# Fitting a helical minibinder to a helix-turn-helix protein

A surface that mixes aromatic rings with charged side chains poses a chemical problem: a binder must cover the nonpolar parts without stripping water from charges it cannot pair. The target here, a helix-turn-helix domain-containing protein from Tissierellia, presented such a surface to a 77-residue minibinder.

Target sequence: MNMDKFTPENRYLVIKYALETNNVSKACKFFGISRTSYYKWYNRYQKMGIEGLEDIPRSKPKMPNKVPKYI

Starting binder: SSFEERKEALEDIIRMIARMIREHLGDSGGSREYAKEFRRKFREKLKKAESEEDLKKLFEELREVFREIFKAMRSRQ

Predicted structure:
């Protein structure tokens, strides 16, 4: 089955399926993604959980120090 | 066969999502009842599927449910 975009939701779906079946090759074949792509997101998931699956895994705010608290 | 392999994969996905509903969306009677009805409904649809088009349609329905679970998991942060 092909997915039209590889969104955070779809990354999580593939990972959960691979873990459920204990079969990375089956997951990659079914979802139409490379093993390289799978392990990229799997490793991020292992380190950071669901947050690691975002397009921008963690956004750090820019330096906001120039904004006065009354404005 | 490819068709039968895809049916097996969808069966696994249905079971996985039903478990996720119960584990991640709360342990309420509503969540348990939703998970049971989800599993029953989708297993019947899968059993009746006769074409690749039926499987693709079912997969897209499953993805919609999965997306809502994913959103709920993220919004609890």

The binder's helix 1 lay across target Y17 and F30, bordered by K16, E20 and K26. Its helix 3 ran from target M1 and F31, past L13 and Y12, to I50 and E54.

All structures and outcomes came from computation, with nothing measured by experiment. Each round made changes to the template, the best design up to that point, and was judged against it.

## Round 1: I13R, L55M, R74S

The changes I13R, L55M and R74S came out far behind in the prediction. In the template, I13 had rested against target Y17 and F30, L55 had grazed target M1, and R74 had paired with target E54. The variant could not be placed reliably, so its contacts were unknown. Burying a charge among aromatic rings was one plausible cost, and losing the salt bridge another.

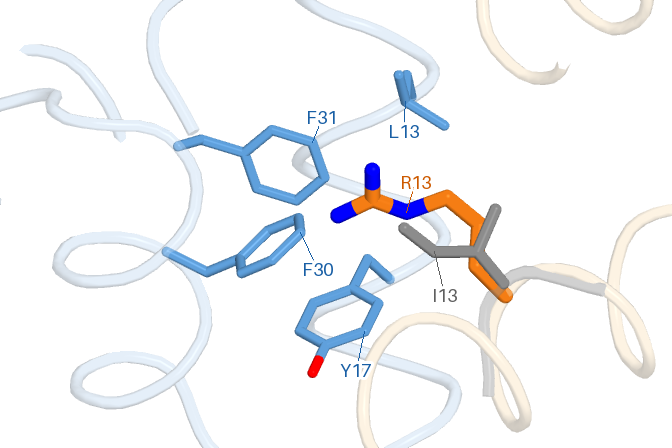
I13R overlaid on the template's pose, with the old side chain gray, the new one orange, and target L13, Y17, F30 and F31 blue. The close-ups each come from a single predicted structure, whose polar contacts are dashed; the description keeps to bonds found in a majority of the models.

## Round 2: M16Y, F70R, R74N

Together, M16Y, F70R and R74N were predicted to diminish binding greatly. M16 had lain along target K16, Y17 and E20, while F70 had covered target P8, E9, Y12 and I50. Again no trustworthy pose emerged. Arginine probably suited that largely nonpolar patch poorly, and N74 lacked the charge to pair with target E54.

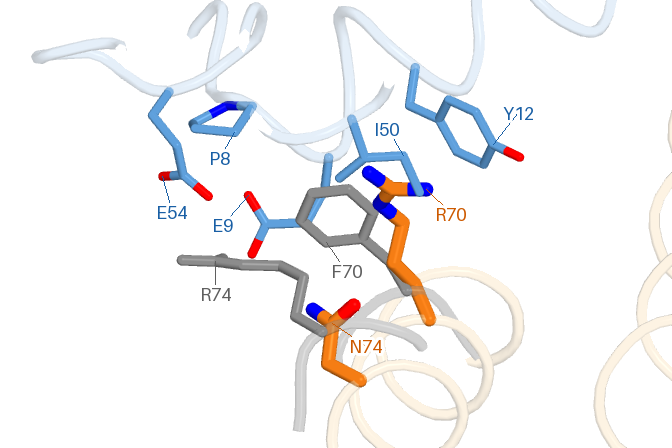
F70R and R74N overlaid on the template's pose, near target P8, Y12, I50 and E54.

## Round 3: F66L, Q77R

F66L with Q77R gave a poorer predicted binder. Leucine kept contact with target E9 and L13 but no longer reached Y12. The terminal R77 gained a salt bridge to target E51, while binder D12 lost its own to target K26. Either loss could have contributed.

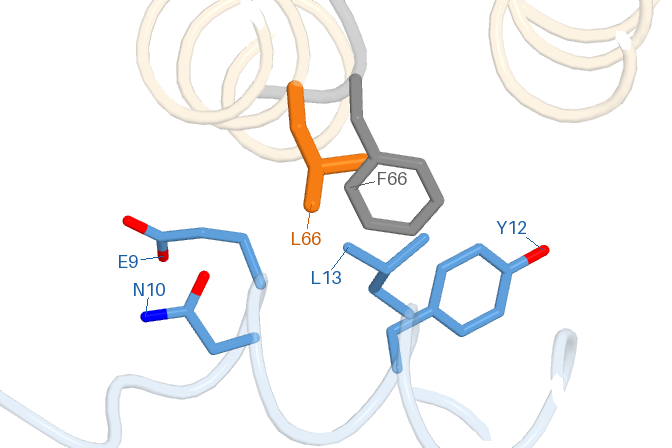
F66L beside target E9, N10, Y12 and L13.

## Round 4: D12W, R15K, F66Y

D12W, R15K and F66Y were disfavored by the calculation. W12 spread over target L13, K16, Y17 and E20 but gave up the salt bridge to K26, and K15 lost a faint contact with target E20. Y66 hydrogen-bonded to the target backbone while leaving target Y12. Binder I13 and M16 both lost target Y17, suggesting that the bulky tryptophan displaced its neighbors.

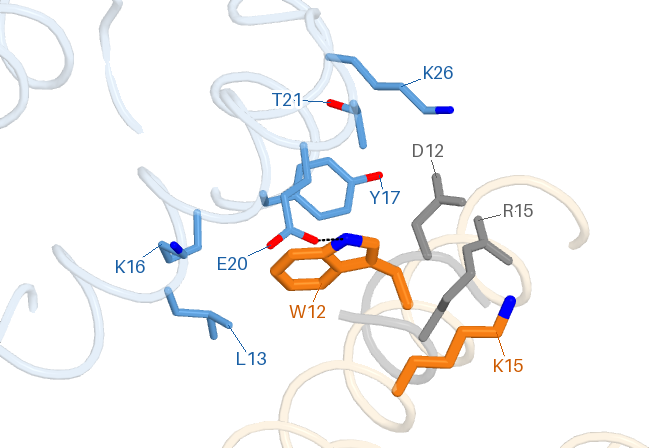
D12W and R15K near target K16, Y17, E20 and K26.

## Round 5: L55F, R63T

The pair L55F and R63T left predicted binding about the same, and the template stayed. F55 settled against target M1, whereas T63 gave up arginine's salt bridge to target D4 and hydrogen bond to target N10. Either those polar links were worth little, or new nonpolar contacts offset them.

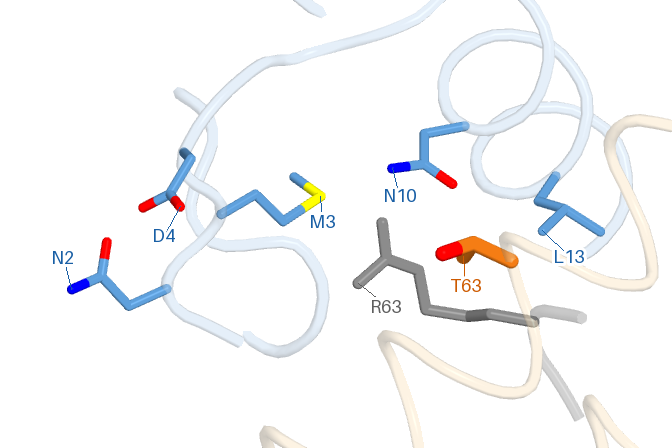
R63T near target M3, D4, N10 and L13.

## Round 6: A9I, R63L, F70Y

A9I, R63L and F70Y were predicted to boost binding, and this variant became the template. I9 kept alanine's contacts with target Y17 and F30 and also reached K26. L63 traded polar links for nonpolar contact with target M3. Y70 preserved the ring's contacts and added a hydrogen bond to target E54, as tyrosine can where a nonpolar patch meets a charged rim. No single change could be credited.

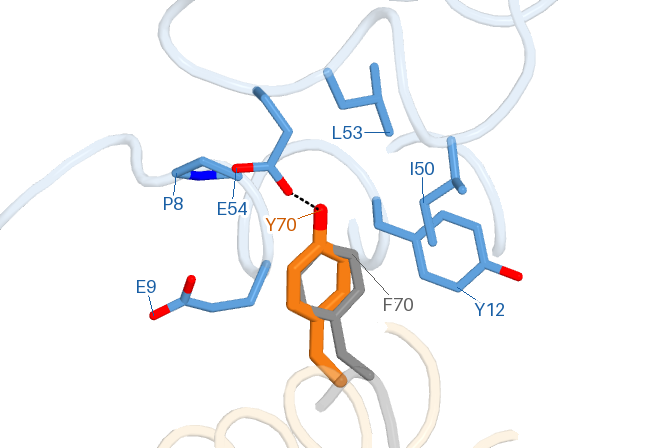
F70Y among target P8, E9, Y12, I50 and E54.

## Round 7: I9T, L63K

With I9T and L63K, the prediction hardly moved, and neither was kept. T9 stayed against target Y17 and F30 and hydrogen-bonded to Y17, while K63 only skimmed the region around target M3. Both positions therefore seemed to tolerate polar side chains.

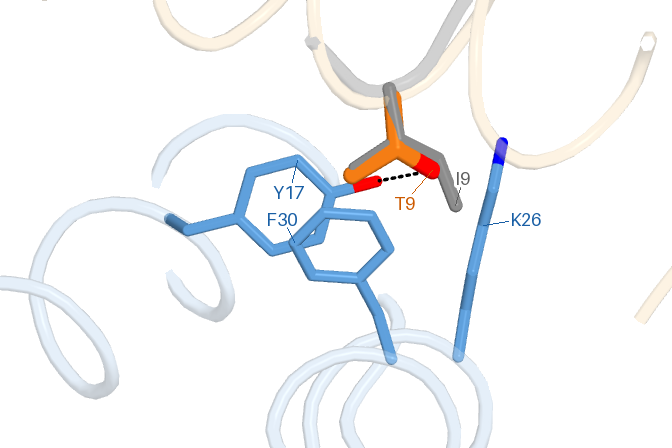
I9T beside target Y17, K26 and F30.

## Round 8: S1D, F59Q, R74Y

S1D, F59Q and R74Y were expected to hurt severely. F59 had nestled among target M1, M3, F30 and F31, a hydrophobic cluster that the polar glutamine scarcely reached. Y74 still met target I50 but lost arginine's salt bridges to target E51 and E54. Both losses were likelier causes than D1, which merely brushed target K29.

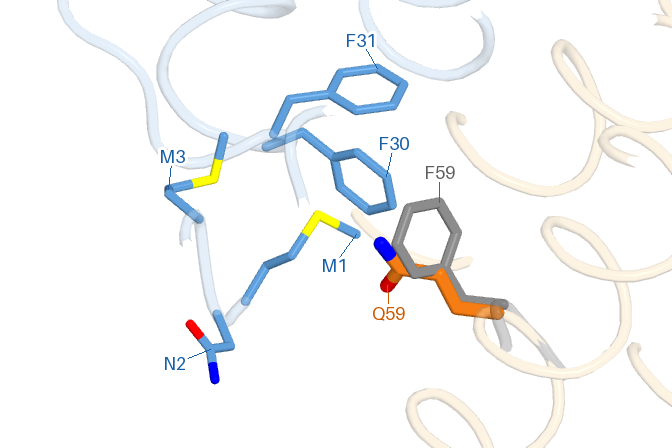
F59Q among target M1, M3, F30 and F31.

## Round 9: I9T, E11L, I13L

The variant with I9T, E11L and I13L came out level in the prediction and was set aside. Leucine at 13 met target Y17, F30 and F31 just as isoleucine had, suggesting that nonpolar character mattered more than branching. T9 lost only target K26, and position 11 stayed clear of the interface.

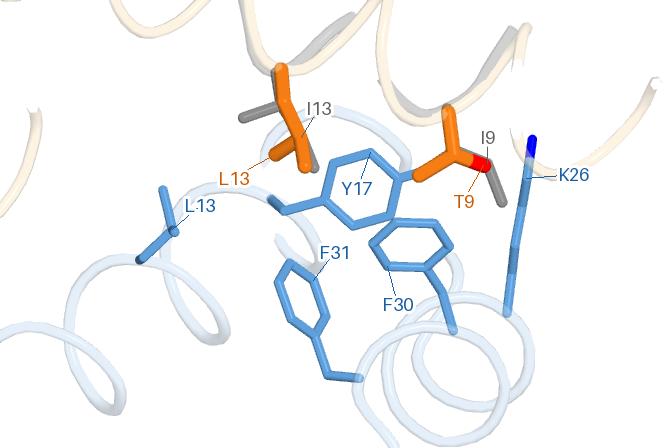
I13L and I9T against target Y17, K26, F30 and F31.

## Round 10: R6W, F66W, Y70I

R6W, F66W and Y70I made a poorer predicted binder. W6 added contact with target I71 and W66 with target K16, but I70 lost target P8, I50 and the hydrogen bond to E54. The binder shifted, and its I13 left target F30 and F31. Added bulk apparently did not make up for the disrupted fit.

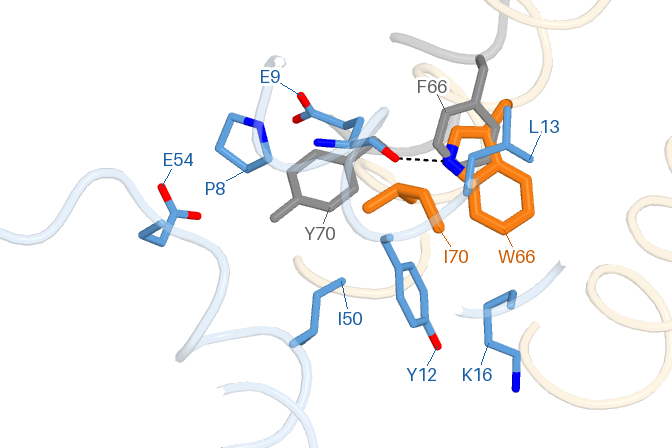
Y70I and F66W near target P8, Y12, L13, K16 and I50.

## Round 11: E5I, R6K, F66L

E5I, R6K and F66L were expected neither to help nor to hurt, and were not adopted. I5 made no lasting contact, and K6 stayed on target F30. L66 again lost target Y12, so that loss alone did not readily explain round 3, although here a new salt bridge from binder R15 to target E20 may have compensated.

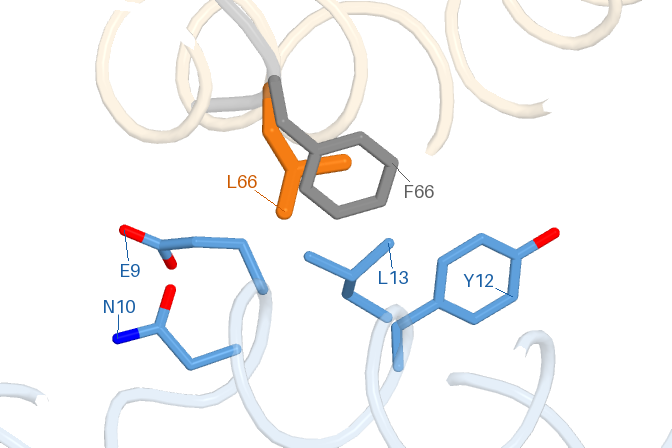
F66L next to target E9, N10, Y12 and L13.

## Round 12: R6N, I9T

R6N plus I9T made no real difference to the calculation, leaving the template in place. N6 retained target F30 and also touched M1, while T9 kept target Y17 and F30 but not K26. The positive charge at binder position 6 appeared dispensable.

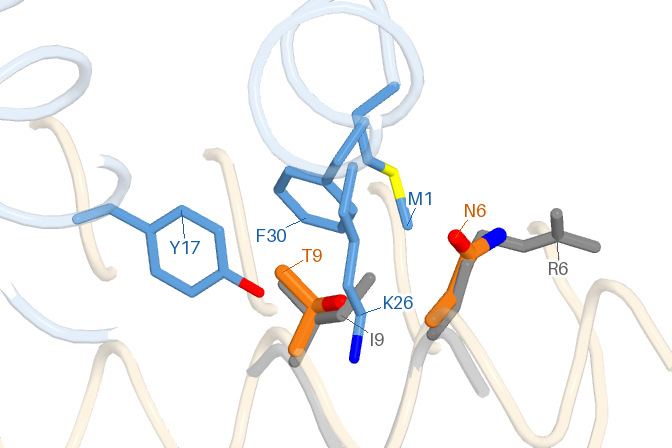
I9T and R6N near target M1, Y17, K26 and F30.

## Round 13: F66N, M73A

F66N and M73A came out ahead in the prediction and were carried forward. N66 left target Y12, stayed against L13 and hydrogen-bonded to the backbone of E9. A73 also drew back from target Y12, which gained a hydrogen bond from binder H24. The smaller side chains may have made room for these polar contacts, outweighing lost salt bridges from binder R67 and R74 to target E9 and E51.

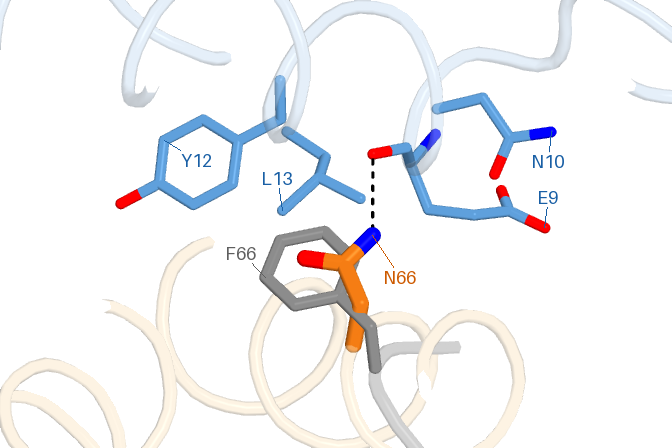
F66N beside target E9, N10, Y12 and L13.

## Round 14: R6H, L63K, Y70R

The set R6H, L63K and Y70R was strongly disfavored by the calculation. H6 kept target F30 but lost M1, and K63 moved from target M3 to N10. R70 surrendered target P8, Y12 and the hydrogen bond to E54. Since L63K and other changes at position 6 had been tolerated, removing the ring at 70 was the likeliest cause.

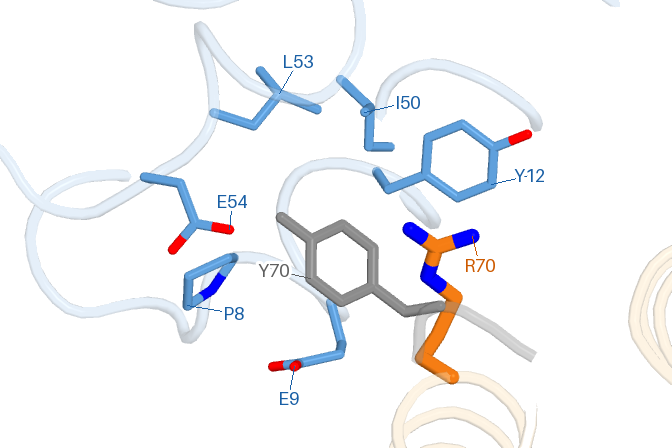
Y70R among target P8, E9, Y12, I50 and E54.

## Round 15: S1R, Y70H, R74N

S1R, Y70H and R74N yielded a far poorer predicted binder. Position 1 remained off the interface. H70 held only target E9 and Y12, N74 made no lasting contact, and the binder moved. Both positions had let go of target I50 and E54, which probably loosened this end of helix 3.

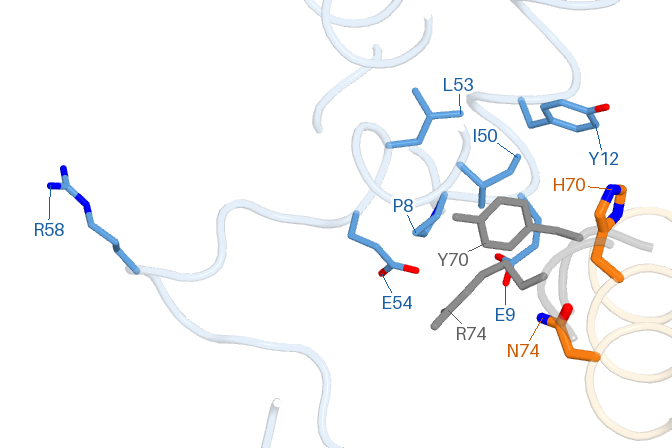
Y70H and R74N near target E9, Y12, I50 and E54.

## Round 16: D12E, I17L, K56Q

D12E, I17L and K56Q were expected to help, and all entered the template. D12 had only grazed target Y17, but glutamate, one methylene longer, hydrogen-bonded to it and formed a salt bridge with target K26. Where K56 had hardly reached target M1, Q56 lay against M1 and N2 and bonded to the N2 backbone. L17 eased away from target L13, so the new polar links seemed the likelier source of the gain.

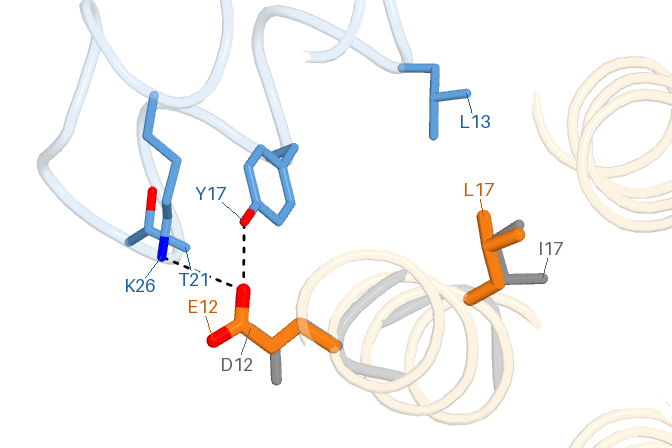
D12E and I17L near target L13, Y17, T21 and K26.

## Round 17: Q56M, E60R, N66F

Q56M, E60R and N66F were predicted to diminish binding. M56 kept target M1 and F66 regained target Y12, but both lost their hydrogen bonds to the target backbone, and binder H24 lost its bond to Y12. Position 60 stayed out of contact. The result supported, without isolating, a role for the two amides.

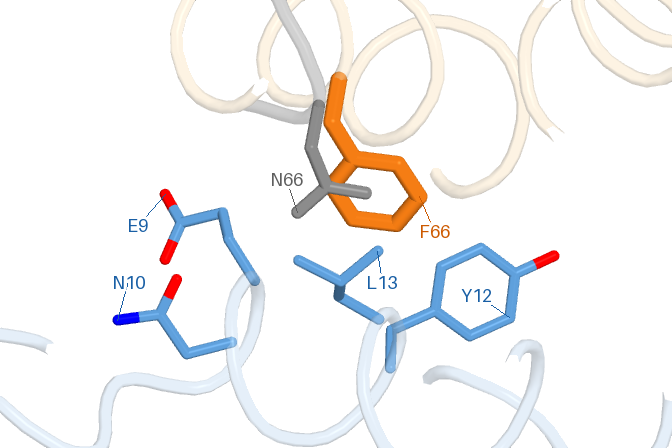
N66F beside target E9, N10, Y12 and L13.

## Round 18: K7R, H24Y, L58V

K7R, H24Y and L58V roughly tied with the template in the prediction and were not kept. Y24 hydrogen-bonded to target Y12 as histidine had, so either side chain seemed to serve. Positions 7 and 58 did not engage the target before or after.

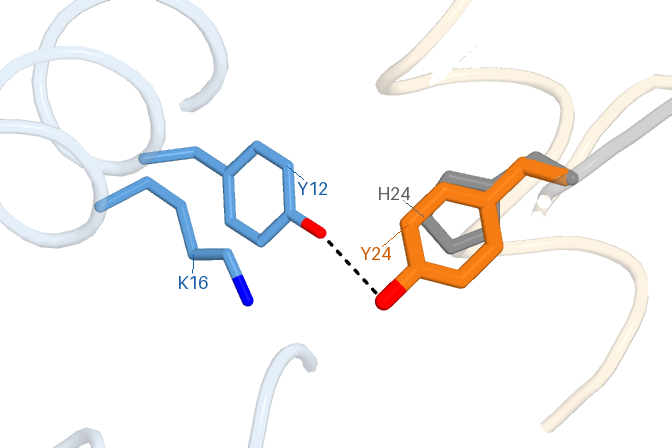
H24Y near target Y12 and K16.

## The resulting design and its lessons

The best design came from round 16 and was a far better predicted binder than the start. It carried A9I, D12E, I17L, K56Q, R63L, F66N, F70Y and M73A.

Final binder: SSFEERKEILEEIIRMLARMIREHLGDSGGSREYAKEFRRKFREKLKKAESEEDLQKLFEELLEVNREIYKAARSRQ

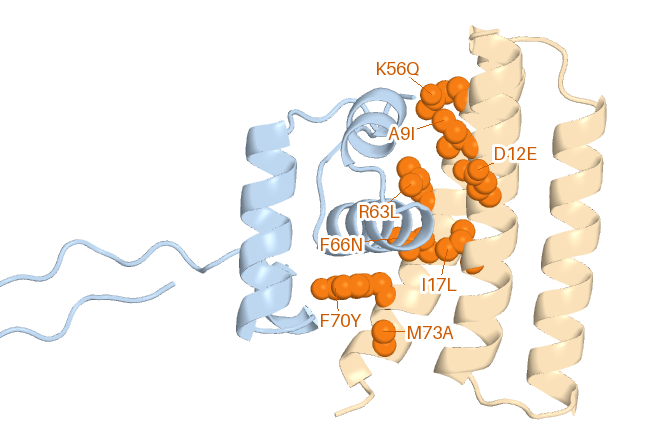
The final complex, with the target pale blue, the binder pale orange, and side chains that differ from the start as orange spheres.

Because changes always came in groups, each position's preference remained an inference. The predictions favored a nonpolar center, with binder F59 among target M1, M3, F30 and F31, and isoleucine or leucine at binder position 13 against target Y17, F30 and F31. Farther along helix 3, they favored tyrosine at 70 over target P8, Y12 and I50, with R74 pairing with target E54.

Around these anchors, the predictions favored polar side chains able to reach a partner: binder E12 for target Y17 and K26, amides at 56 and 66 for the target backbone, and histidine or tyrosine at 24 for target Y12. Binder positions 6, 9 and 63 were more permissive. The disfavored designs pointed to what to avoid: arginine at 13, glutamine at 59, tryptophan at 12, large rings at 66, arginine, histidine or isoleucine at 70, and loss of the positive charge at 74.